Designing a minibinder against a PucR helix-turn-helix protein

The target, an Actinomycetes PucR C-terminal helix-turn-helix domain-containing protein, or possibly one domain of it: MLKLVNVDGAGERALRVVSYFDQLSTNSPDLEAVVRAAAVIADCTAGLEVPGRGVMVRCSQDGEPLHQPMGQPSGVRGLEGGEEGKVWLERESKALELDEFIIERFALAATSVLQRRAPNNLDATIGFSDPALAQILVSDRANEAERSRAARLIGLQPSSSVQLMALEPDEGTSVESLARELRRVWARQLFAAELSRRLALILVVGAQPAKLGAFDFPGRLGVGPVVETLDAPTSWSAARETLRFAGAGVAWPRALDAGTVGVLRLLSRLDPSAVAAEDDVAAIARIAVEPGGEQALELLDHFLHSGSLREAARATNFHHSSLQNRITRIGAQLGIDLNSPAGRQRAQLALLLSRCAR

The starting 77-residue minibinder: HFEKYLELYRKVLRMHRAFMRVDLDDAEREFEEIIRELDEMGKHSPGDSEGDKRFREYVRSETRRLLIAVRNRKDLQ

In silico complex, binder last:
């Protein structure tokens, strides 16, 4: 154990604090380990409190747990990661030059542990990852060294194979609850990071693709190819593009693999304004706002998918003759001959684009 | 200039902890300003030790990495 007082120069001491906390992060510490590490590097008592989890931890500079009420804290920092809590140091002497910096690194480390270990931690897998590090790992704006560092700090081996997935929960369902369910169902090493209220990054470790057919959940999932860790941006890009098609119609299940979409993924790169302005897409939108319009578009979707009025009627509980009349009417409203193969292709693309434009 | 480098990095660390809650336009502007400030101080730092220079470079690199993350989040908006 190297004490900071024995390190020459303030900048070198600061770099030692950085290195110490980075090393701790790569070992996937629990909260007690973080508090112990902070106490040791600061050479004073350190503490952490997270009321929502019923957690209160204090450690001496020797790494020994303390259970008695604390004295006066010498510096305090809130945990800013969304969950209420705080960390502090208990230095009896005057504040040292790096105390505020150590507290900040301590707070960051504690926040990372809390994000990784969700409150209802029933899974054997790793919890939520640091969302900033996740964004760096999957960014083509980042160089390879920057991505490698992010991977190490979230506990991922650079030599691993990984599969990136983009998860969007249904309205009223949280990203956290869906990510937890995914972890439970697959029971594999999995990293998750919430990127927004409506989007999570899922990373599954291993060379074998995750099985989608065993999963039923209130959300949409776009699945990228298995790649090497440092190629994560490629898998993530494919996952995000694929997510736009997940649940977009009869042909598109809510959990969808990029390989299934294939070349159609290129449509996700079209300018949304240009797509919305196309006559065919605008005609779909006008049908959608009519009374019964969404049901009519569902009938059209089933018809286009199967190519058979009989099968579409069965899927929608319509009589064959009723469906024929509705499809004829929809064709007239679109100005498209739905009895020709070319007309059906045109209508199918228009319907798909209208649903992926958002 | 070590005390200023440390002050800037503490700000970076606070914004990192709050990454999902920061205003993205403000965060982008703040990180860009931090990088500019570190670069300007680096031009005129005859009193900085070698360790201080390495720490400045580290803070700049960390700030750049978080700026990338903020920009990626903005793309998701």
């Amino acid at each position: 154990m190297l004490k900071l007082v024995n390190v020459d120069g303030a900048g070198e001491r600061a770099l030692r604090v950085v290195s110490y906390f980075d090393q701790l992060s790569t070992n996937s510490p629990d909260l007690e380990a973080v508090v112990r590490a902070a106490a040791v590097i600061a050479d004073c008592t350190a503490g952490l409190e997270v009321p929502g989890r019923g957690v209160m931890v204090r450690c001496s500079q020797d790494g020994e747990p303390l259970h008695q009420p604390m004295g006066q804290p010498s510096g305090v920092r809130g945990l800013e990661g969304g969950e209420e809590g705080k960390v502090w140091l208990e230095r009896e002497s005057k504040a040292l030059e790096l105390d505020e910096f150590i507290i900040e690194r301590f707070a960051l480390a504690a926040t990372s542990v809390l994000q990784r270990r969700a409150p209802n931690n029933l899974d054997a897998t790793i919890g939520f990852s640091d969302p900033a590090l996740a964004q760096i790992l999957v960014s083509d704006r980042a160089n390879e060294a920057e991505r490698s560092r992010a991977a190490r700090l979230i506990g991922l081996q650079p030599s691993s194979s990984v599969q990136l997935m983009a998860l969007e929960p249904d309205e009223g369902t949280s990203v956290e609850s869906l990510a937890r369910e995914l972890r439970r169902v697959w029971a594999r090493q999995l990293f998750a990071a919430e990127l927004s209220r409506r989007l999570a990054l899922i990373l599954v470790v291993g060379a074998q693709p995750a099985k989608l057919g065993a999963f039923d959940f209130p959300g949409r999932l776009g699945v990228g190819p298995v790649v090497e860790t440092l190629d994560a941006p490629t898998s993530w890009s494919a996952a995000r593009e694929t997510l736009r098609f997940a649940g977009a119609g009869v042909a598109w299940p809510r959990a969808l693999d990029a390989g299934t979409v294939g070349v159609l993924r290129l449509l996700s790169r079209l300018d949304p304004s240009a797509v919305a302005a196309e006559d065919d897409v605008a005609a779909i939108a006008r049908i959608a706002v009519e009374p019964g319009g969404e049901q009519a578009l569902e009938l059209l979707d089933h018809f286009l998918h199967s190519g058979s009025l009989r099968e579409a009627a069965r899927a929608t509980n319509f009589h064959h003759s009723s469906l024929q009349n509705r499809i004829t009417r929809i064709g007239a409203q679109l100005g498209i001959d739905l009895n020709s193969p070319a007309g059906r292709q045109r209508a199918q693309l228009a319907l798909l684009l209208s649903r992926c434009a958002r | 200039h070590f005390e200023k480098y440390l002050e800037l990095y503490r700000k970076v660390l606070r914004m990192h902890r709050a990454f999902m809650r920061v205003d993205l336009d403000d965060a982008e502007r703040e990180f860009e300003e931090i990088i500019r400030e570190l670069d300007e101080m680096g031009k005129h730092s005859p009193g900085d030790s070698e360790g201080d220079k390495r720490f400045r470079e580290y803070v700049r690199s960390e700030t750049r990495r978080l700026l990338i993350a903020v920009r990626n989040r903005k793309d998701l908006q």

The site was mostly helical. The binder's first helix lay along target Phe101, Glu104, Arg105 and Leu108. Its third helix ran from target Ala14 and Leu15, past Glu146 and Arg149, to Gln135 and Arg141. All structures here were computed, and each mutation's effect was inferred from those predictions rather than measured. Every variant was made from, and compared with, the best binder so far, called the parent.

1. Adding L13R + E62H + R73Y to the binder was predicted to make binding much weaker. Binder Leu13 had rested against target Phe101, Glu104 and Arg105, whereas its replacement put a positive charge beside Arg105. Binder His62 lost the salt bridge to target Arg149, and Tyr73 lost a hydrogen bond to the backbone of target Leu195. Any of these could have contributed.

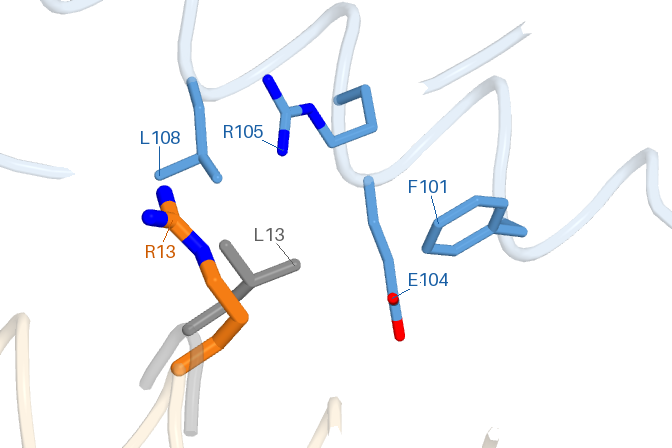
L13R beside target Phe101, Glu104, Arg105 and Leu108, with the old side chain gray, the new one orange and target residues blue. These views use one predicted model apiece and draw its polar contacts as dashes; the text goes by what most predictions agree on, which may be fewer bonds.

2. The predicted effect of R65M was stronger binding. Binder Arg65, in the third helix, had lain against target Glu146 and Arg149, close to the latter's like charge. Methionine kept both contacts and added target Ile136. Removing the repulsion while offering a flexible hydrophobic chain probably explained the gain. This variant became the parent.

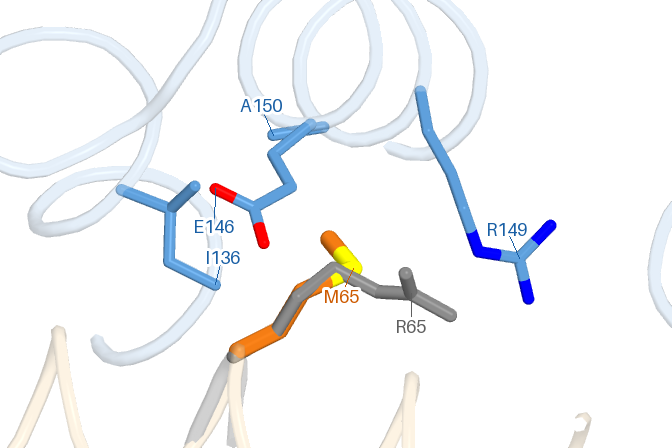
R65M with target Ile136, Glu146, Arg149 and Ala150.

3. For L13V + R21K + L66I, the prediction was essentially unchanged binding. Binder Val13 traded target Phe101 for Leu108, remaining a hydrophobic contact. In the loop after the first helix, binder Lys21 gave up arginine's salt bridge and backbone hydrogen bond with target Glu80, which therefore seemed dispensable. Binder position 66 stayed peripheral. The parent was retained.

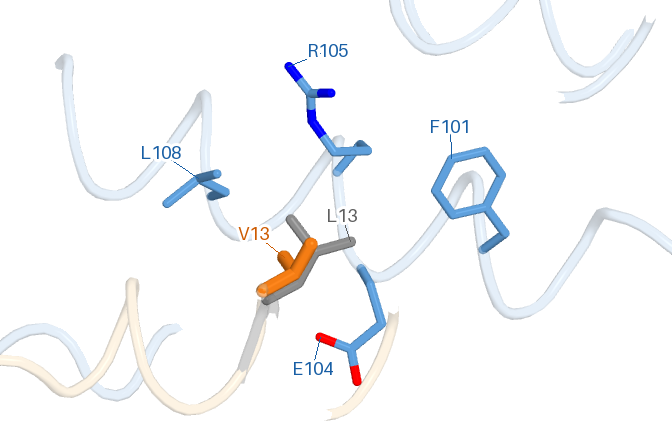
L13V with target Phe101, Glu104, Arg105 and Leu108.

4. After R54K + M65Y + R71K, predicted affinity was much lower. Binder Lys54 lost the salt bridge to target Glu12, and Lys71 sat near the like charge of target Arg141. Binder Tyr65 reached target Leu133 but left Arg149, which also lost its hydrogen bond from binder Tyr58. The rigid ring may have fitted poorly, though it was not tested alone.

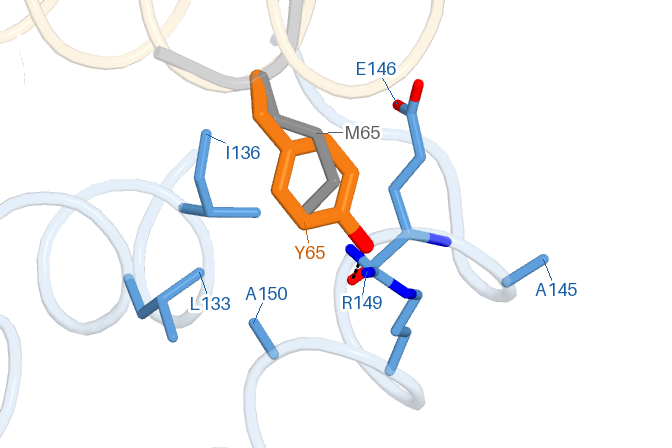
M65Y with target Leu133, Ile136, Glu146 and Arg149.

5. Adding E3P + Y58L + M65A was expected to make little difference to binding. Binder Pro3 removed a charge that had been near target Glu97. Binder Leu58 exchanged the hydrogen bond to target Arg149 for contact with Leu15, and Ala65 still touched target Ile136 and Glu146. Methionine's length was apparently not essential, although opposing effects might have cancelled. Met65 stayed in the parent.

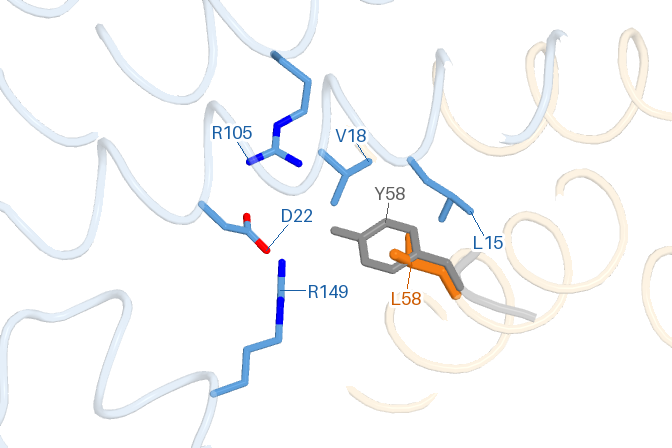
Y58L with target Leu15, Val18 and Arg149.

6. The predicted effect of Y58H was neither stronger nor weaker binding. Like leucine, histidine at this third-helix position lay against target Leu15 and Val18 without bonding to Arg149. Tyrosine's hydrogen bond thus seemed replaceable by contact with the hydrophobic patch. The mutation was not adopted here.

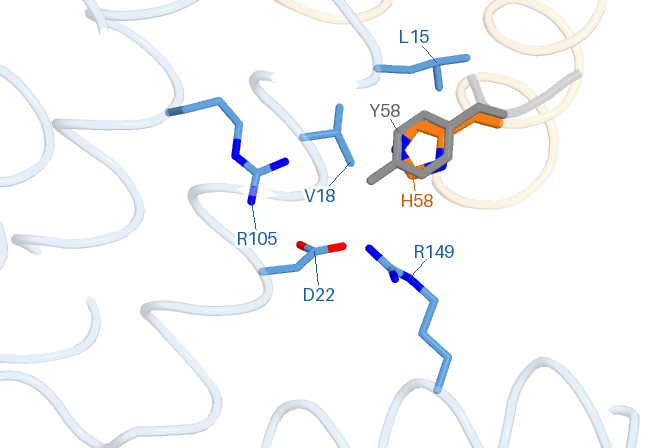
Y58H with target Leu15, Val18 and Arg149.

7. F55Y + M65N + L76R was predicted to weaken binding. Binder Tyr55 kept target Ala14 and Leu15 but lost Phe101, and Asn65 retained only target Ile136. Binder Arg76 left target Leu195 and Leu199, making a backbone hydrogen bond with Arg240 instead. All three made hydrophobic contact residues more polar, a plausible cost that could not be assigned to any one.

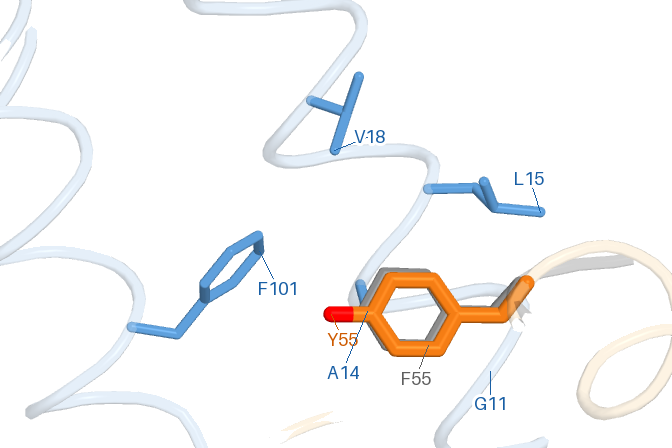
F55Y with target Ala14, Leu15 and Phe101.

8. After L13F, predicted affinity was about the same. The ring touched target Arg105 and Leu108 in place of leucine's Phe101, Glu104 and Arg105, while neighbouring binder Arg10 traded its packing on Phe101 and Glu104 for a salt bridge to Glu104. This position seemed to accept hydrophobic side chains of different sizes, and Leu13 was kept.

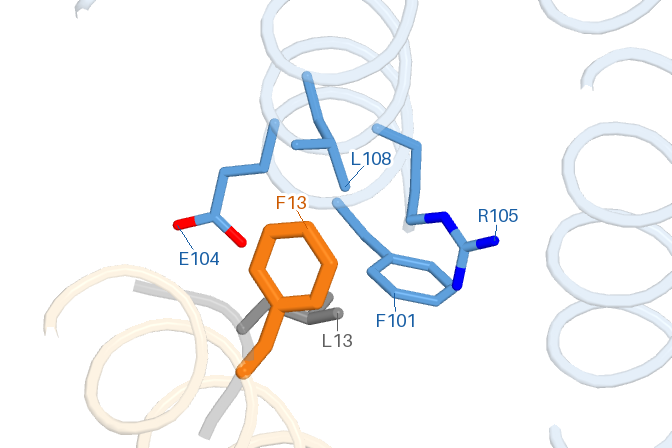
L13F with target Phe101, Glu104, Arg105 and Leu108.

9. Adding R10H + E62K + D75R was expected to make binding weaker. Binder His10 preserved the contacts with target Glu100, Phe101 and Glu104. The other two mutations reversed charges: binder Lys62 lost the salt bridge to target Arg149, and Arg75 turned a salt bridge with target Arg141 into a like-charge pairing. Those reversals were the likelier causes.

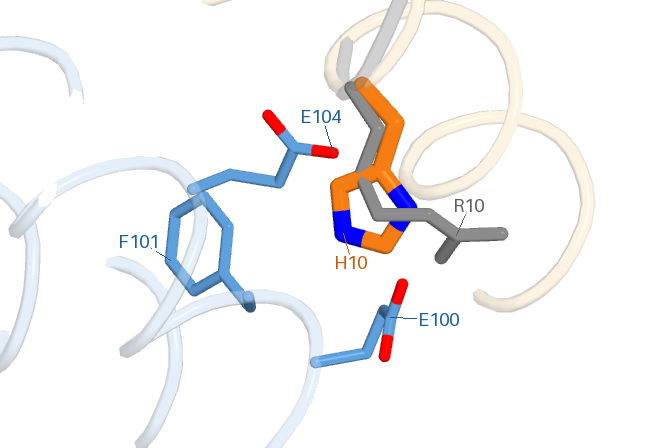
R10H with target Glu100, Phe101 and Glu104.

10. The computed effect of E3D + L13F + D75N was no real change in binding. Binder Asp3 remained near the negative charge of target Glu97, and Phe13 again reached target Leu108. Binder Asn75 only grazed target Arg141, suggesting that the salt bridge there could be spared. None of these was carried forward.

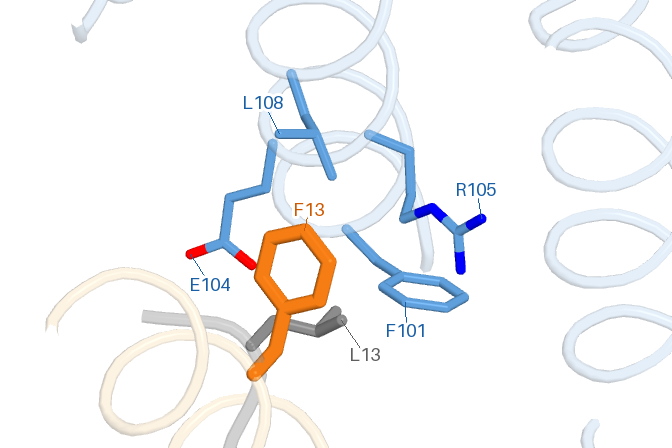
L13F, as part of this triple variant, with target Phe101, Glu104, Arg105 and Leu108.

11. For L6K, the prediction was binding much like the parent's. Binder Leu6, early in the first helix, had touched target Leu98 and Phe101. Lysine kept Phe101 and hydrogen-bonded to the backbone of target Glu97. Its long carbon chain and charged tip may together have compensated for losing Leu98. The parent stood.

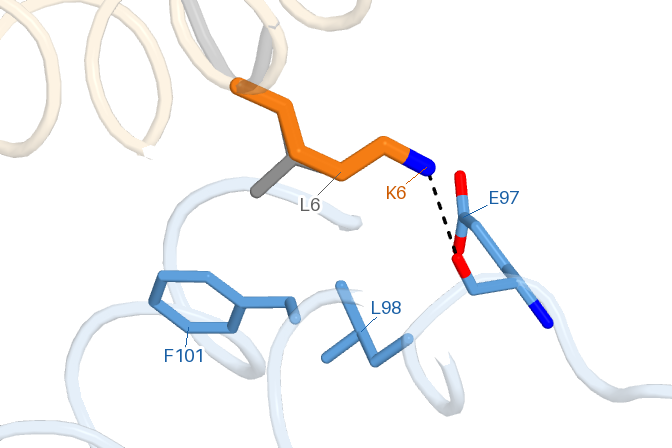
L6K with target Glu97, Leu98 and Phe101.

12. After E62R, predicted affinity was lower. Binder Glu62 had paired with target Arg149. Arginine found a new salt bridge with target Asp22, but lay near both Arg105 and Arg149. As a single mutation, this gave direct evidence that the position mattered, probably because an acid suited its positive surroundings. That reading also fitted the histidine and lysine variants.

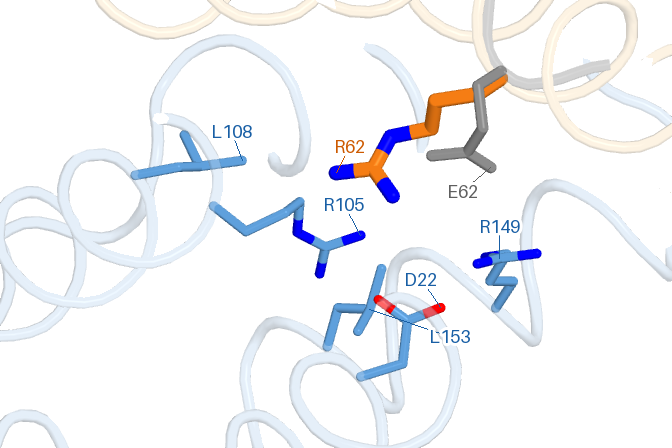
E62R with target Asp22, Arg105 and Arg149.

13. Adding R21F + A69V + N72S was predicted to make binding much weaker. Binder Phe21 left target Glu80 for Gly81, and Ser72 lost asparagine's hydrogen bonds to target Gln135, Ser139 and Arg141. Binder Val69 kept alanine's partners, target Ala132 and Ile136, and its extra bulk might have crowded them. The contacts did not reveal which change was responsible.

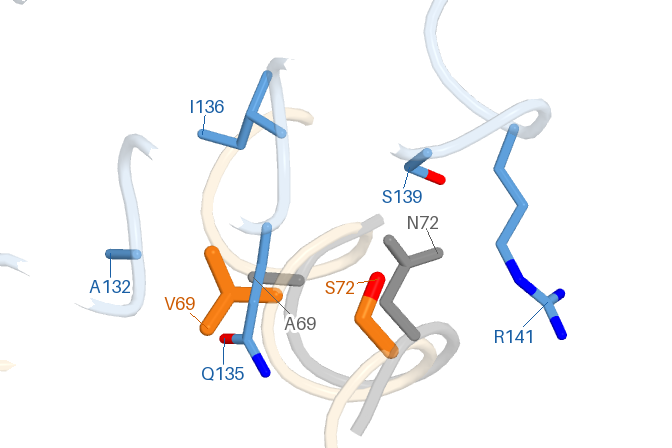
N72S and A69V with target Ala132, Gln135, Ile136, Ser139 and Arg141.

14. The predicted effect of H16L + R17N + E62Q was much weaker binding. Binder Leu16 could not keep histidine's hydrogen bond to target Asp130. Binder Asn17 lost arginine's salt bridge to target Glu104 and its hydrogen bonds to the backbone of Gly78 and Leu79. Binder Gln62 reached target Arg149 with only a neutral hydrogen bond. Several polar anchors went together, so their separate worth remained unknown.

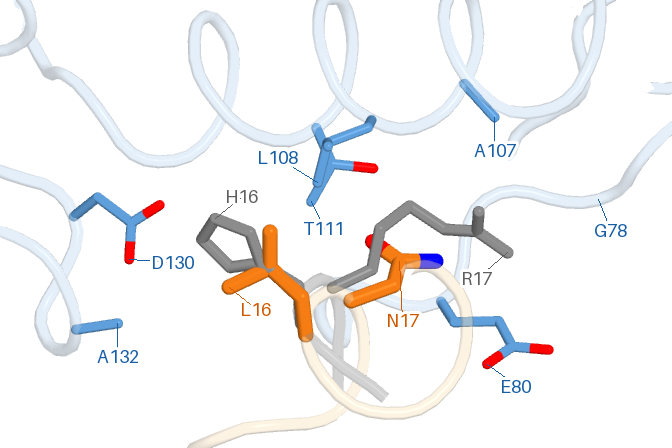
R17N and H16L with target Gly78, Glu80, Leu108 and Asp130.

15. R54Y was predicted to leave binding roughly unchanged. Binder Arg54 had formed a salt bridge with target Glu12 and rested on Leu15, whereas tyrosine merely brushed Leu15. The bridge apparently contributed little, making its loss an unlikely explanation for variant 4. Arg54 remained in the parent.

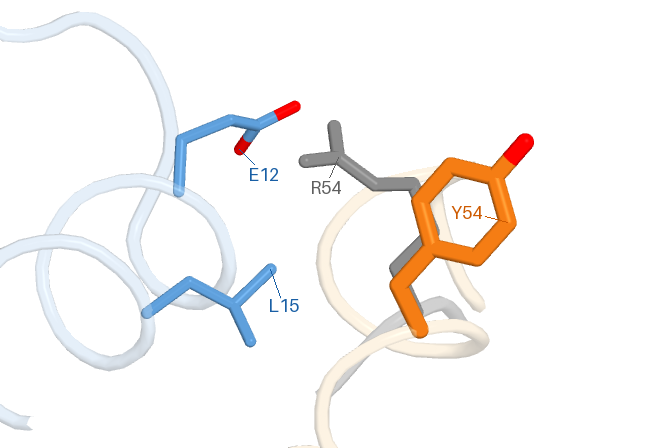
R54Y with target Glu12 and Leu15.

16. After L6M + R14N + F55H, predicted affinity was lower. Binder Met6 lost target Leu98, and Asn14 lost the salt bridge to target Glu104. Binder His55 touched target Gly11 and Ala14 but let go of Leu15 and Phe101. As in variant 7, a more polar ring at position 55 accompanied a decline, though again other mutations came with it.

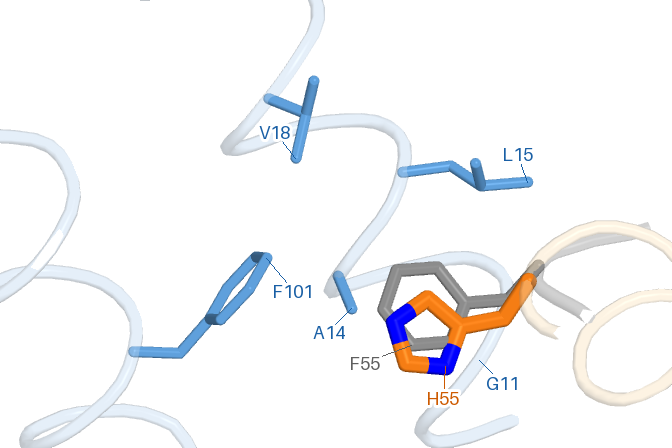
F55H with target Gly11, Ala14, Leu15 and Phe101.

17. Adding L8F + Y58H + N72G was expected to make binding tighter. Binder position 8 made no lasting target contact before or after, and His58 lay on target Leu15 and Val18, as in variant 6, where it made little difference alone. Binder Gly72 shed asparagine's hydrogen bonds, so their loss alone was unlikely to explain variant 13. Meanwhile, binder Ile68 gained target Ile136, and Arg64 bonded to the backbone of target Arg141. The third helix may have settled differently, but no single mutation could be credited. All three were kept.

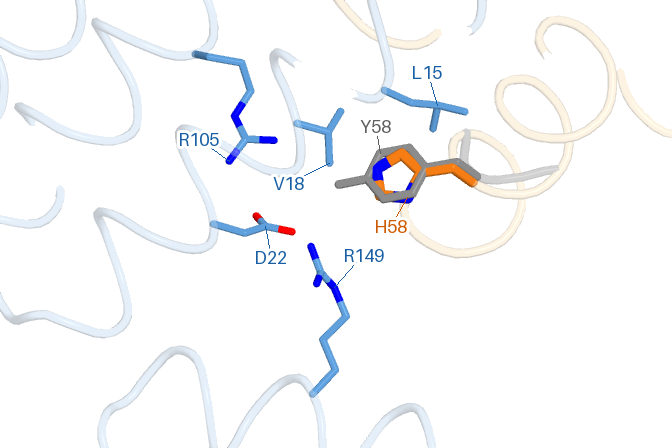
Y58H, as part of this triple variant, with target Leu15, Val18 and Arg149.

Variant 17 was the best design overall, carrying L8F + Y58H + R65M + N72G. Its modelled interface was confident, and its predicted binding was far better than that of the starting binder.

The final sequence: HFEKYLEFYRKVLRMHRAFMRVDLDDAEREFEEIIRELDEMGKHSPGDSEGDKRFREHVRSETRMLLIAVRGRKDLQ

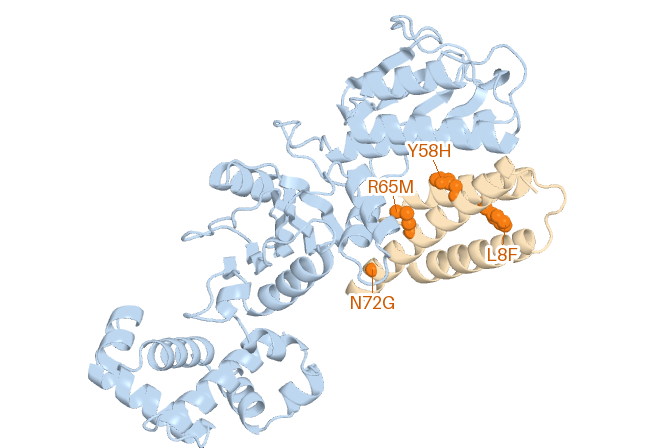
The final complex, with the target pale blue, the binder pale orange and side chains that differ from the start as orange spheres.

The predictions most clearly favored two features near target Arg149: an acid at binder position 62 and an uncharged, hydrophobic side chain at 65 that also reached target Ile136. Methionine gave the gain at 65 and alanine appeared tolerable, whereas tyrosine and asparagine occurred only in poorer variants.

Less directly, they favored a hydrophobic residue at binder position 13, phenylalanine at 55 against target Ala14 and Leu15, alanine at 69, and leucine at 76 against target Leu195 and Leu199. They also supported keeping binder His16 for target Asp130, and Arg17 for target Glu104 and the nearby backbone. These preferences rested largely on combined mutations. Binder positions 3, 6, 54 and 58 accepted substitutions, and position 72 did not need its hydrogen bonds.

The main things the predictions argued against were introducing positive charge beside target Arg105, Arg149 or, less certainly, Arg141, and making several hydrophobic contacts polar at once.